Redesigning a nanobody against a bacterial Big-1 domain

We start with a nanobody whose CDR loops lie across a bacterial Big-1 domain-containing protein, covering strand residues and a glycine-rich loop. Every structure here is predicted, and each effect on binding is a model's judgment of the interface, with nothing measured.

Target sequence: MPTVKVTVLRDGKPVSGNRVVIEISGLGGGMSNAEYTDSSGVAEFDVEDGQEGKVYVDGSNYEHWGSYSANDITVNL

Starting nanobody: EVQLVESGGGLVQAGGSLRLSCAASGSTSTAFVSRWYRQAPGKQRELVASIFISGDAKYVDSVKGRFTISRDNAENTLYLQMNSLKPEDTAVYYCWDQYFEDDNKEYWGQGTQVTVSS

In silico complex, binder last:
Amino acid sequence: MPTVKVTVLRDGKPVSGNRVVIEISGLGGGMSNAEYTDSSGVAEFDVEDGQEGKVYVDGSNYEHWGSYSANDITVNL
Amino acid sequence: EVQLVESGGGLVQAGGSLRLSCAASGSTSTAFVSRWYRQAPGKQRELVASIFISGDAKYVDSVKGRFTISRDNAENTLYLQMNSLKPEDTAVYYCWDQYFEDDNKEYWGQGTQVTVSS
């Protein structure tokens, strides 16, 4: 399964313990289970190939990935 | 605990309109994603429309152009505007919410009946 890897940084430094969810686009889409960033600031999500969506960190910041299912996304707080 | 209550259903002639409401009580936040489902007698419940916290809305093909899902965040109320109603739209309509802080829990309303006569 492809993955979306979300790295959360503040002032260029990894932030651990942030609650990350992704929005899976589409009529039957929704919210992923929450994942918390590790010591490298990383949370990972399994996605389906070609899936689109948005990334939310602590409910306020978001980024999106395109039509590709596997992305490395960096969120700068 | 969040409780969802639908209203606005009723009997309407084909070609008419109805606006369904779903009021959420007990919530301190806006739903991450909200949906309307419907279930006709003897059929499986089907997903009709979804709206995400971002404002993005999606619809099943059979209602596109006729139904509009929306949300009033200040009133914590989900709506479904149903125009150009057809007898095939006859069903019990259910609202459904999922909240950011409770990713493992789905909330369902009790349903409101919509009957479209020809």
């Amino acid at each position: 399964m492809p993955t979306v890897k979300v790295t959360v940084l503040r002032d260029g430094k990894p932030v651990s313990g942030n609650r990350v969810v992704i929005e899976i686009s589409g009529l039957g889409g929704g919210m992923s289970n929450a994942e918390y960033t590790d010591s490298s600031g990383v949370a990972e999500f399994d996605v389906e190939d070609g899936q689109e969506g948005k990334v939310y960190v602590d409910g306020s910041n978001y980024e999106h990935w395109g039509s590709y299912s596997a992305n490395d996304i960096t969120v700068n707080l | 605990e969040v409780q969802l209550v639908e209203s606005g259903g009723g009997l309407v002639q084909a070609g008419g309109s109805l606006r369904l409401s779903c009021a959420a009580s007990g919530s301190t936040s806006t739903a991450f994603v909200s949906r309307w489902y419907r279930q006709a007698p003897g059929k499986q419940r089907e997903l009709v429309a979804s709206i995400f916290i971002s404002g993005d809305a999606k619809y099943v093909d059979s209602v596109k152009g006729r139904f509009t899902i929306s949300r009033d965040n200040a009133e914590n109320t989900l709506y479904l505007q149903m125009n150009s109603l057809k007898p095939e739209d006859t069903a019990v309509y259910y609202c459904w919410d999922q909240y950011f802080e409770d990713d493992n829990k789905e909330y369902w309303g009790q349903g409101t009946q919509v009957t479209v006569s020809s």

Numbering runs sequentially along each chain, without an antibody scheme. The binder's R35 and S50 hydrogen-bond to the backbone of the target's L27 to G29, while its L47 and K58 rest against L27. Binder F32, F52 and I53 cover the area around the target's E23, M31 and Y56. In CDR3, Q98 holds the target's M31, and F100 and D103 engage its R19. All replacements are in the binder, and each mutant is compared with the baseline, the best design so far.

What happens with S50->R/F52->L/I53->L/Y99->F? The mutant ranks far lower. The model cannot place it reliably, so only the old contacts can guide us. S50 hydrogen-bonds to the backbone of the target's L27, where a long arginine may not fit, and F52 and I53 cover its E23 and Y56. No single replacement can be blamed.

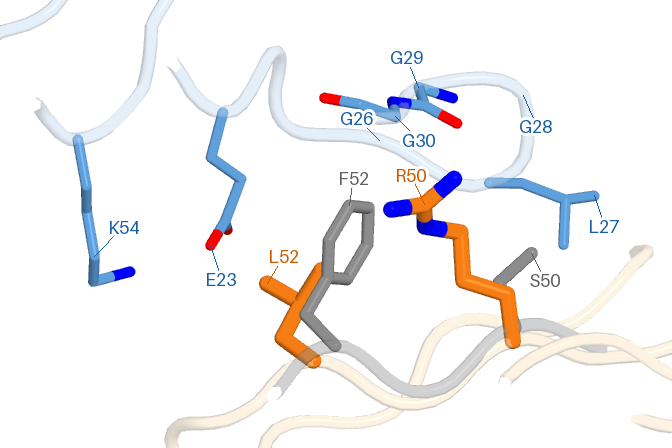
F52->L and S50->R, overlaid on the earlier pose near target E23 and L27, with old side chains gray, new ones orange and target residues blue. Only one of the repeated predictions is pictured each time, with dashes for its possible hydrogen bonds; the text counts only contacts that most of the models share.

How about F32->I/S54->G/Q98->F/D103->G? This is expected to hurt, and its pose is uncertain. Phenylalanine lacks the amide of Q98, which hydrogen-bonds to the backbone of the target's M31, and glycine cannot keep D103's salt bridge to its R19. Either loss could contribute, as could the missing F32 ring.

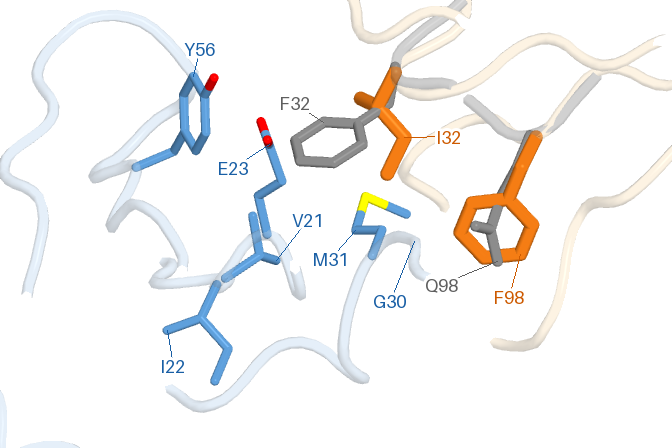
F32->I and Q98->F, overlaid on the earlier pose near target E23, M31 and Y56.

Does S50->Y/I53->T/D56->E/K58->V change the picture? The calculation strongly disfavors it and settles on no dependable pose. Tyrosine may crowd the target's L27, and threonine offers its Y56 less nonpolar surface than I53 does. Glutamate also keeps a negative charge at a position near the target's E23.

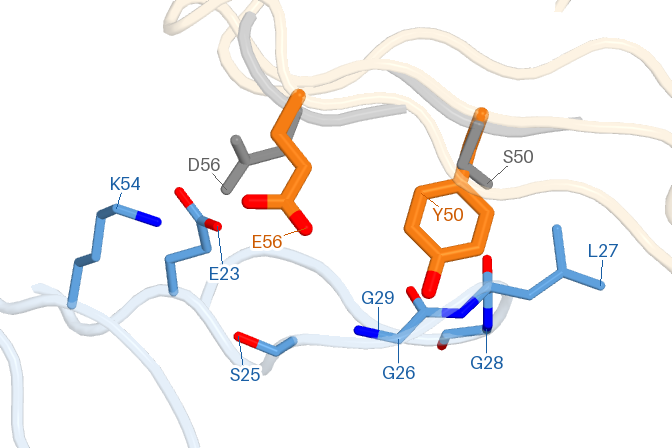
D56->E and S50->Y, overlaid on the earlier pose near target E23, L27 and K54.

What of S50->Y/D56->E/Y99->V/F100->V? By the model, it is much less likely to bind, with no trustworthy placement. Valine may be too short to cover the target's V21 and M31 as F100 does. Still, every mutant that enlarges S50 has ranked far lower, which suggests limited room there without proving it.

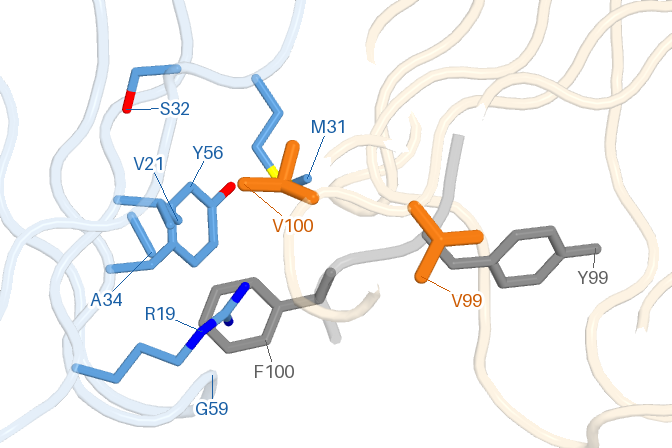
F100->V and Y99->V, overlaid on the earlier pose near target R19, V21 and M31.

Where does T30->S/F32->L/V33->I/D103->G land? It ranks far lower, and its position on the target is unresolved. T30 and V33 have little or no contact to lose. The likelier costs are the F32 ring against the target's M31 and Y56, and D103's contacts with its R19, N33 and A34.

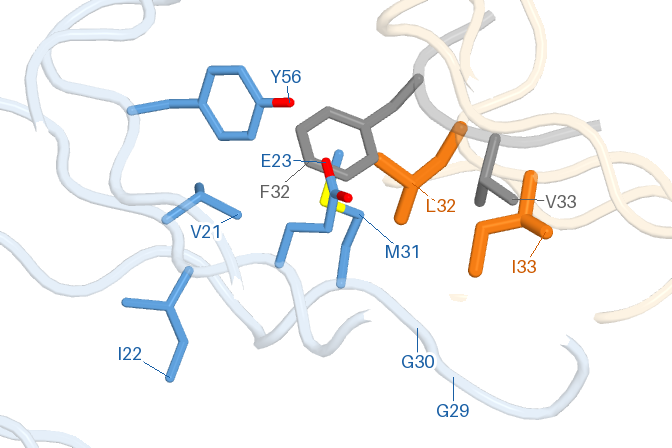
F32->L and V33->I beside target E23, M31 and Y56.

What does the pair F52->Q/F100->I do? It is expected to hurt badly, leaving no reliable pose. Two aromatic rings go at once, one from the target's E23, G29 and G30, the other from the patch around its V21. That may be too much to lose in this setting, but it does not judge either replacement alone.

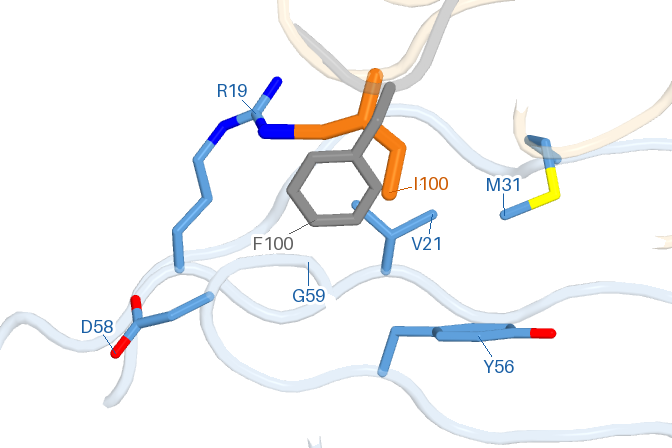
F100->I beside target R19, V21 and M31.

And K58->F/F100->I? This mutant ranks higher and becomes the baseline. F58 keeps lysine's contacts with the target's G26 and L27 and adds S25, plausibly because a flat, nonpolar ring suits that exposed backbone and leucine. I100 touches less than phenylalanine did, but retains the target's V21 and M31 and the backbone hydrogen bond to R19.

Elsewhere, binder N104 gains a hydrogen bond to the target's N33, while R35 and D103 lose theirs to its G28 and A34. Since F100->I also appears in the previous mutant, its partner evidently matters.

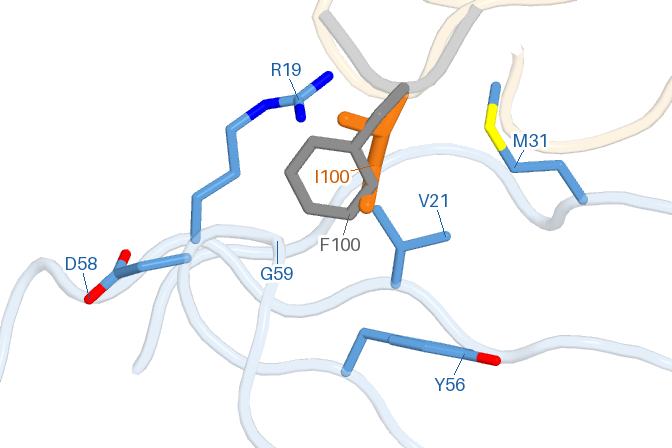
F100->I with target R19, V21, M31 and Y56.

With F58 and I100 in place, how does F58->M/E101->S fare? The calculation disfavors it heavily and cannot dock it with confidence. Flexible methionine may cover the target's S25 to L27 less well than a ring. E101 only grazes the target's R19, though losing its charge could also matter.

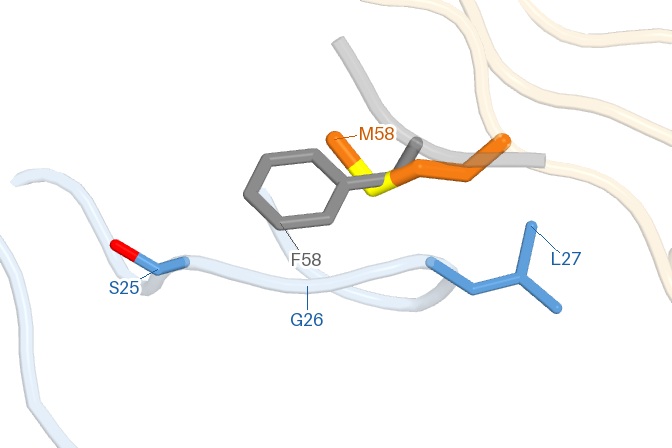
F58->M beside target S25, G26 and L27.

What would you expect from F32->V/F52->Y/S54->H/F58->L? It ranks far below the baseline, with no settled pose. Smaller aliphatic side chains replace the rings facing the target's M31 and L27, while positions 52 and 54 grow near its E23 and K54. Lost contact and crowding are both plausible.

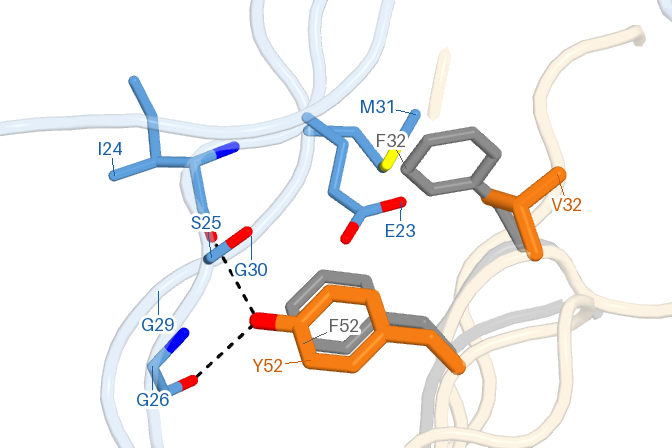
F52->Y and F32->V near target E23, G30 and M31.

What if we trim CDR2 with S54->G/D56->S? The mutant is less likely to bind, by the model. Neither new residue keeps a lasting contact with the target. In the baseline, D56 sits near the target's like-charged E23, but also forms a salt bridge with its K54, which S54 touches too. Losing the hold on that lysine appears to outweigh any relief from repulsion.

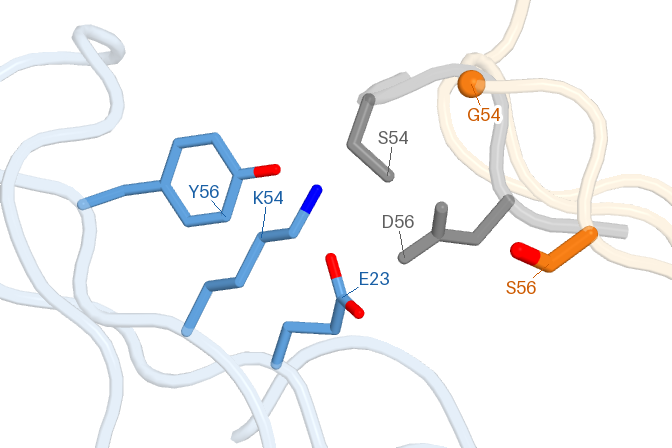
D56->S and S54->G near target E23, K54 and Y56.

How does F32->I/I100->G compare? It is strongly disfavored, and the model finds no convincing arrangement. Both old side chains lie against the target's M31. Glycine could still make the backbone hydrogen bond to the target's R19, but it has no side chain to cover V21 and may loosen CDR3.

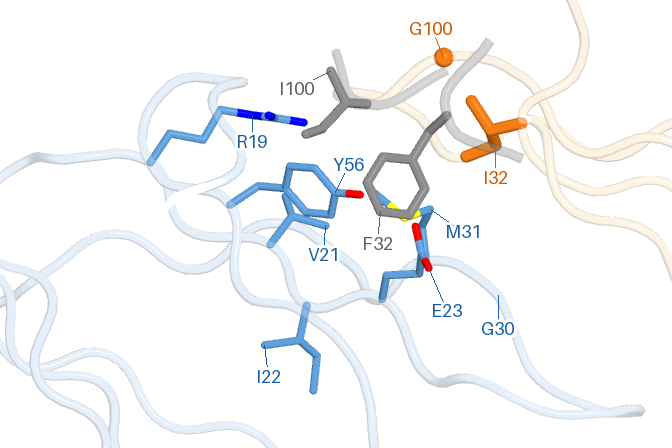
F32->I and I100->G near target V21, M31 and Y56.

What comes of the larger side chains in Q98->W/N104->Y? The mutant ranks lower. W98 rests on the target's M31 as glutamine did, while Y104 merely brushes its N33, where asparagine made a hydrogen bond. Binder V33 and F52 gain contact with M31 as I100 loses it, and F32 trades the target's E23 for G59. The added bulk seems to shuffle contacts without improving the fit.

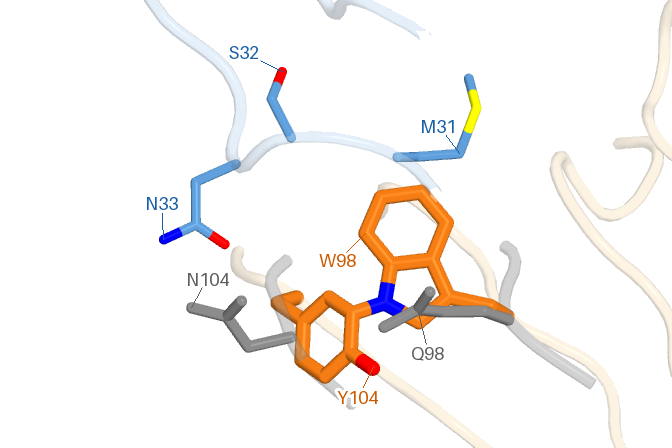
N104->Y and Q98->W beside target M31, S32 and N33.

Now, what about F52->Q/D103->P/N104->S/E106->K? The calculation strongly favors it, and it becomes the baseline. Q52 stays against the target's E23, reaches S25 and hydrogen-bonds to the backbone of I24, which a phenylalanine side chain cannot do. P103 gives up the salt bridge to the target's R19 and settles against V21, M31 and S32, offering a nonpolar ring that may also stiffen CDR3.

S104 scarcely reaches the target's N33, and K106 makes no lasting contact. Binder F32 lets go of the target's E23, M31 and Y56, while V33 gains M31, S50 moves against L27 and R35 recovers its bond to G28. The credit belongs to the set, especially as F52->Q fared poorly in other company.

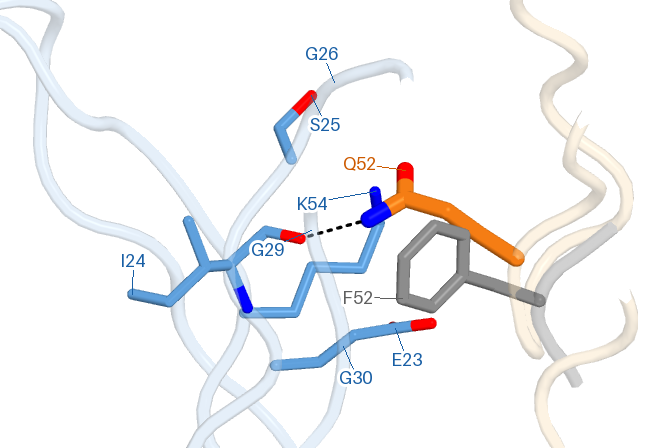
F52->Q beside target E23, I24 and S25.

From here, what does I53->F/S54->A/D56->N/Q98->G do? It is expected to hurt greatly, and no reliable pose emerges. I53 now lies against the target's E23, M31 and Y56, with a backbone hydrogen bond to E23, and a ring may disturb that fit. Neutral asparagine cannot keep the salt bridge to the target's K54, and glycine removes the side chain that holds its M31.

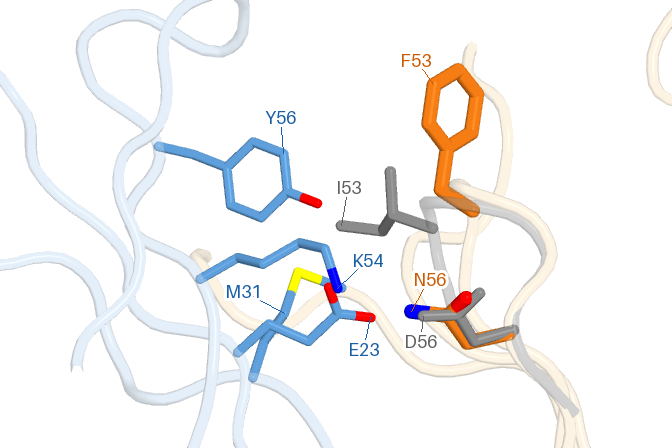
I53->F and D56->N, overlaid on the earlier pose near target E23, M31, K54 and Y56.

How does the model take A31->S/P103->H? It finds this mutant much less likely to bind and cannot place it securely. A31 has only a glancing contact with the target's M31, so suspicion falls on histidine, which is larger and more polar than the proline fitted against the target's V21, M31 and S32.

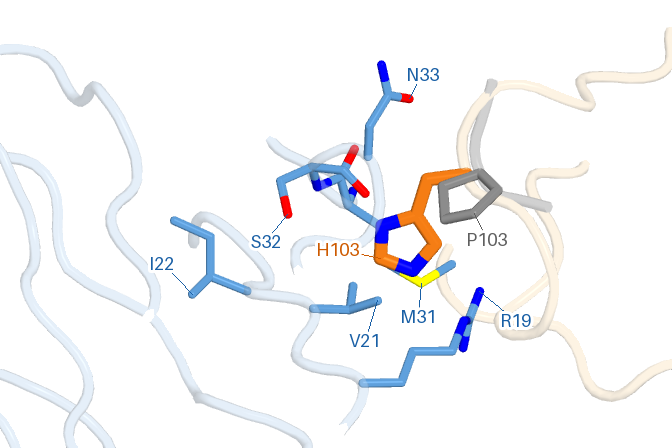
P103->H, overlaid on the earlier pose near target V21, M31 and S32.

Suppose we restore the original rings with Q52->F/I100->F? The result ranks far lower. Both rings touch more of the target, and F32 regains its old contacts. However, the hydrogen bond to the target's I24 disappears, I53 loses its hold on E23, and V33 leaves M31. Backbone bonds along that strand may be worth more here than extra aromatic contact.

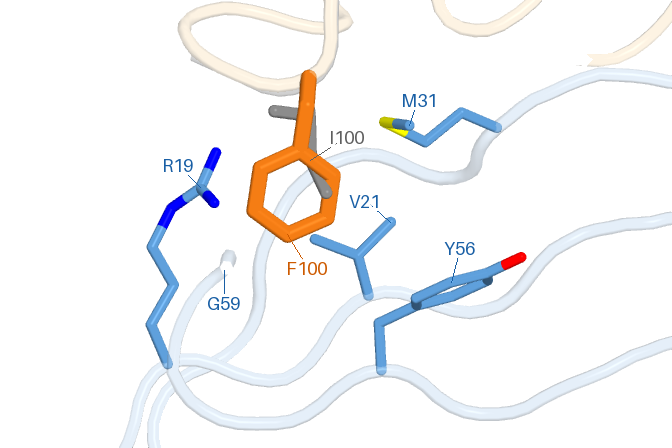
I100->F beside target R19, V21, M31 and Y56.

What about F58->Y/P103->D? The calculation disfavors it by a wide margin. Y58 keeps the target's G26 and L27 and adds S25, but D103 leaves the V21 and M31 patch for N33 and A34, without recovering its salt bridge. Binder R35, S50 and I53 lose hydrogen bonds to the target's G28, L27 and E23. Proline may help hold the whole pose, though the tyrosine could share the blame.

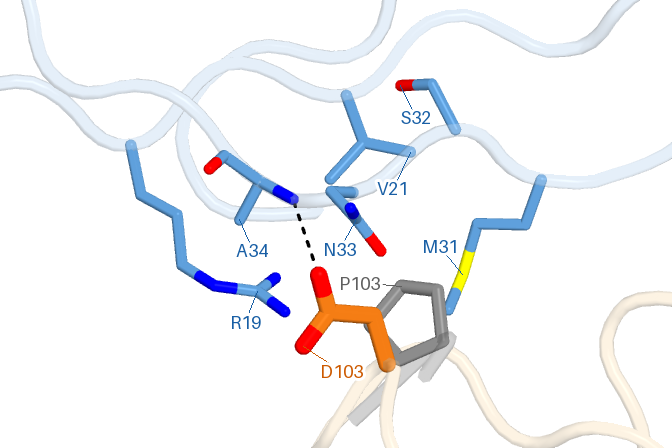
P103->D near target V21, M31, N33 and A34.

And how does S54->T/Y59->Q fare? It ranks far lower, with an uncertain pose. S54 only skims the target's K54 and Y56, and Y59 hardly reaches its L27, so the contacts do not explain a drop this large.

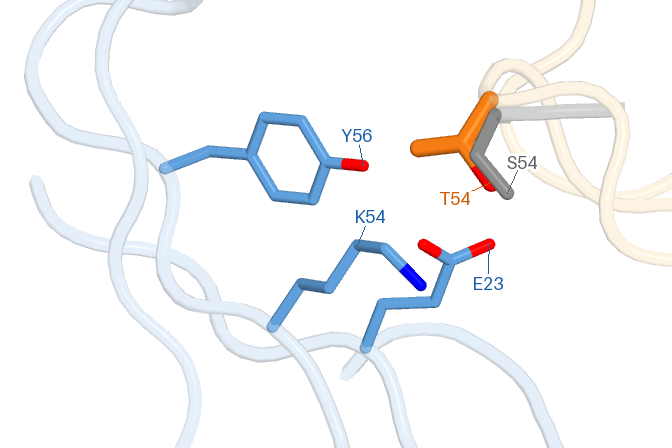
S54->T, overlaid on the earlier pose near target E23, K54 and Y56.

The best design overall therefore carries F52->Q/K58->F/F100->I/D103->P/N104->S/E106->K. It ranks far above the start, and the model is confident of its interface.

Final nanobody: EVQLVESGGGLVQAGGSLRLSCAASGSTSTAFVSRWYRQAPGKQRELVASIQISGDAFYVDSVKGRFTISRDNAENTLYLQMNSLKPEDTAVYYCWDQYIEDPSKKYWGQGTQVTVSS

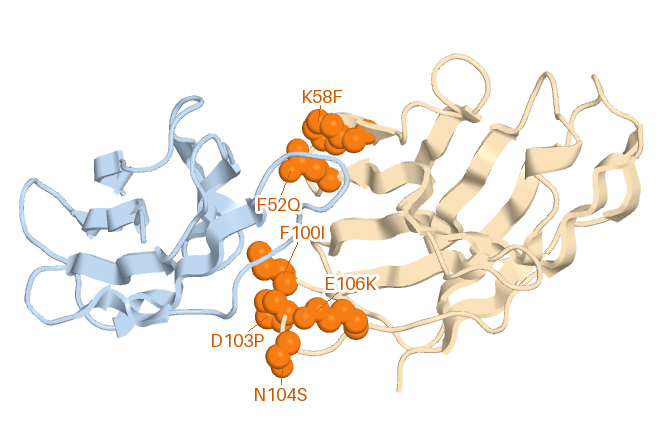
The whole final complex, with the target pale blue, the binder pale orange and the side chains that differ from the start as orange spheres.

So what does this target want? The predictions favor hydrogen bonds to its exposed backbone: binder Q52 and I53 to its I24 and E23, R35 and S50 to its glycine-rich loop, Q98 to its M31, and I100 and E101 to its R19. They favor compact nonpolar side chains, V33, I53, I100 and P103, around the target's V21, M31 and Y56. They also favor phenylalanine at binder position 58, joining L47 over the target's L27, and aspartate at 56 opposite its K54.

The predictions lean against enlarging binder position 50, shrinking 100 to valine or glycine, replacing Q98 or P103, and restoring the rings at 52 and 100 together. Every mutant changes several residues, so these preferences are inferences, and the same replacement can fare very differently with different partners.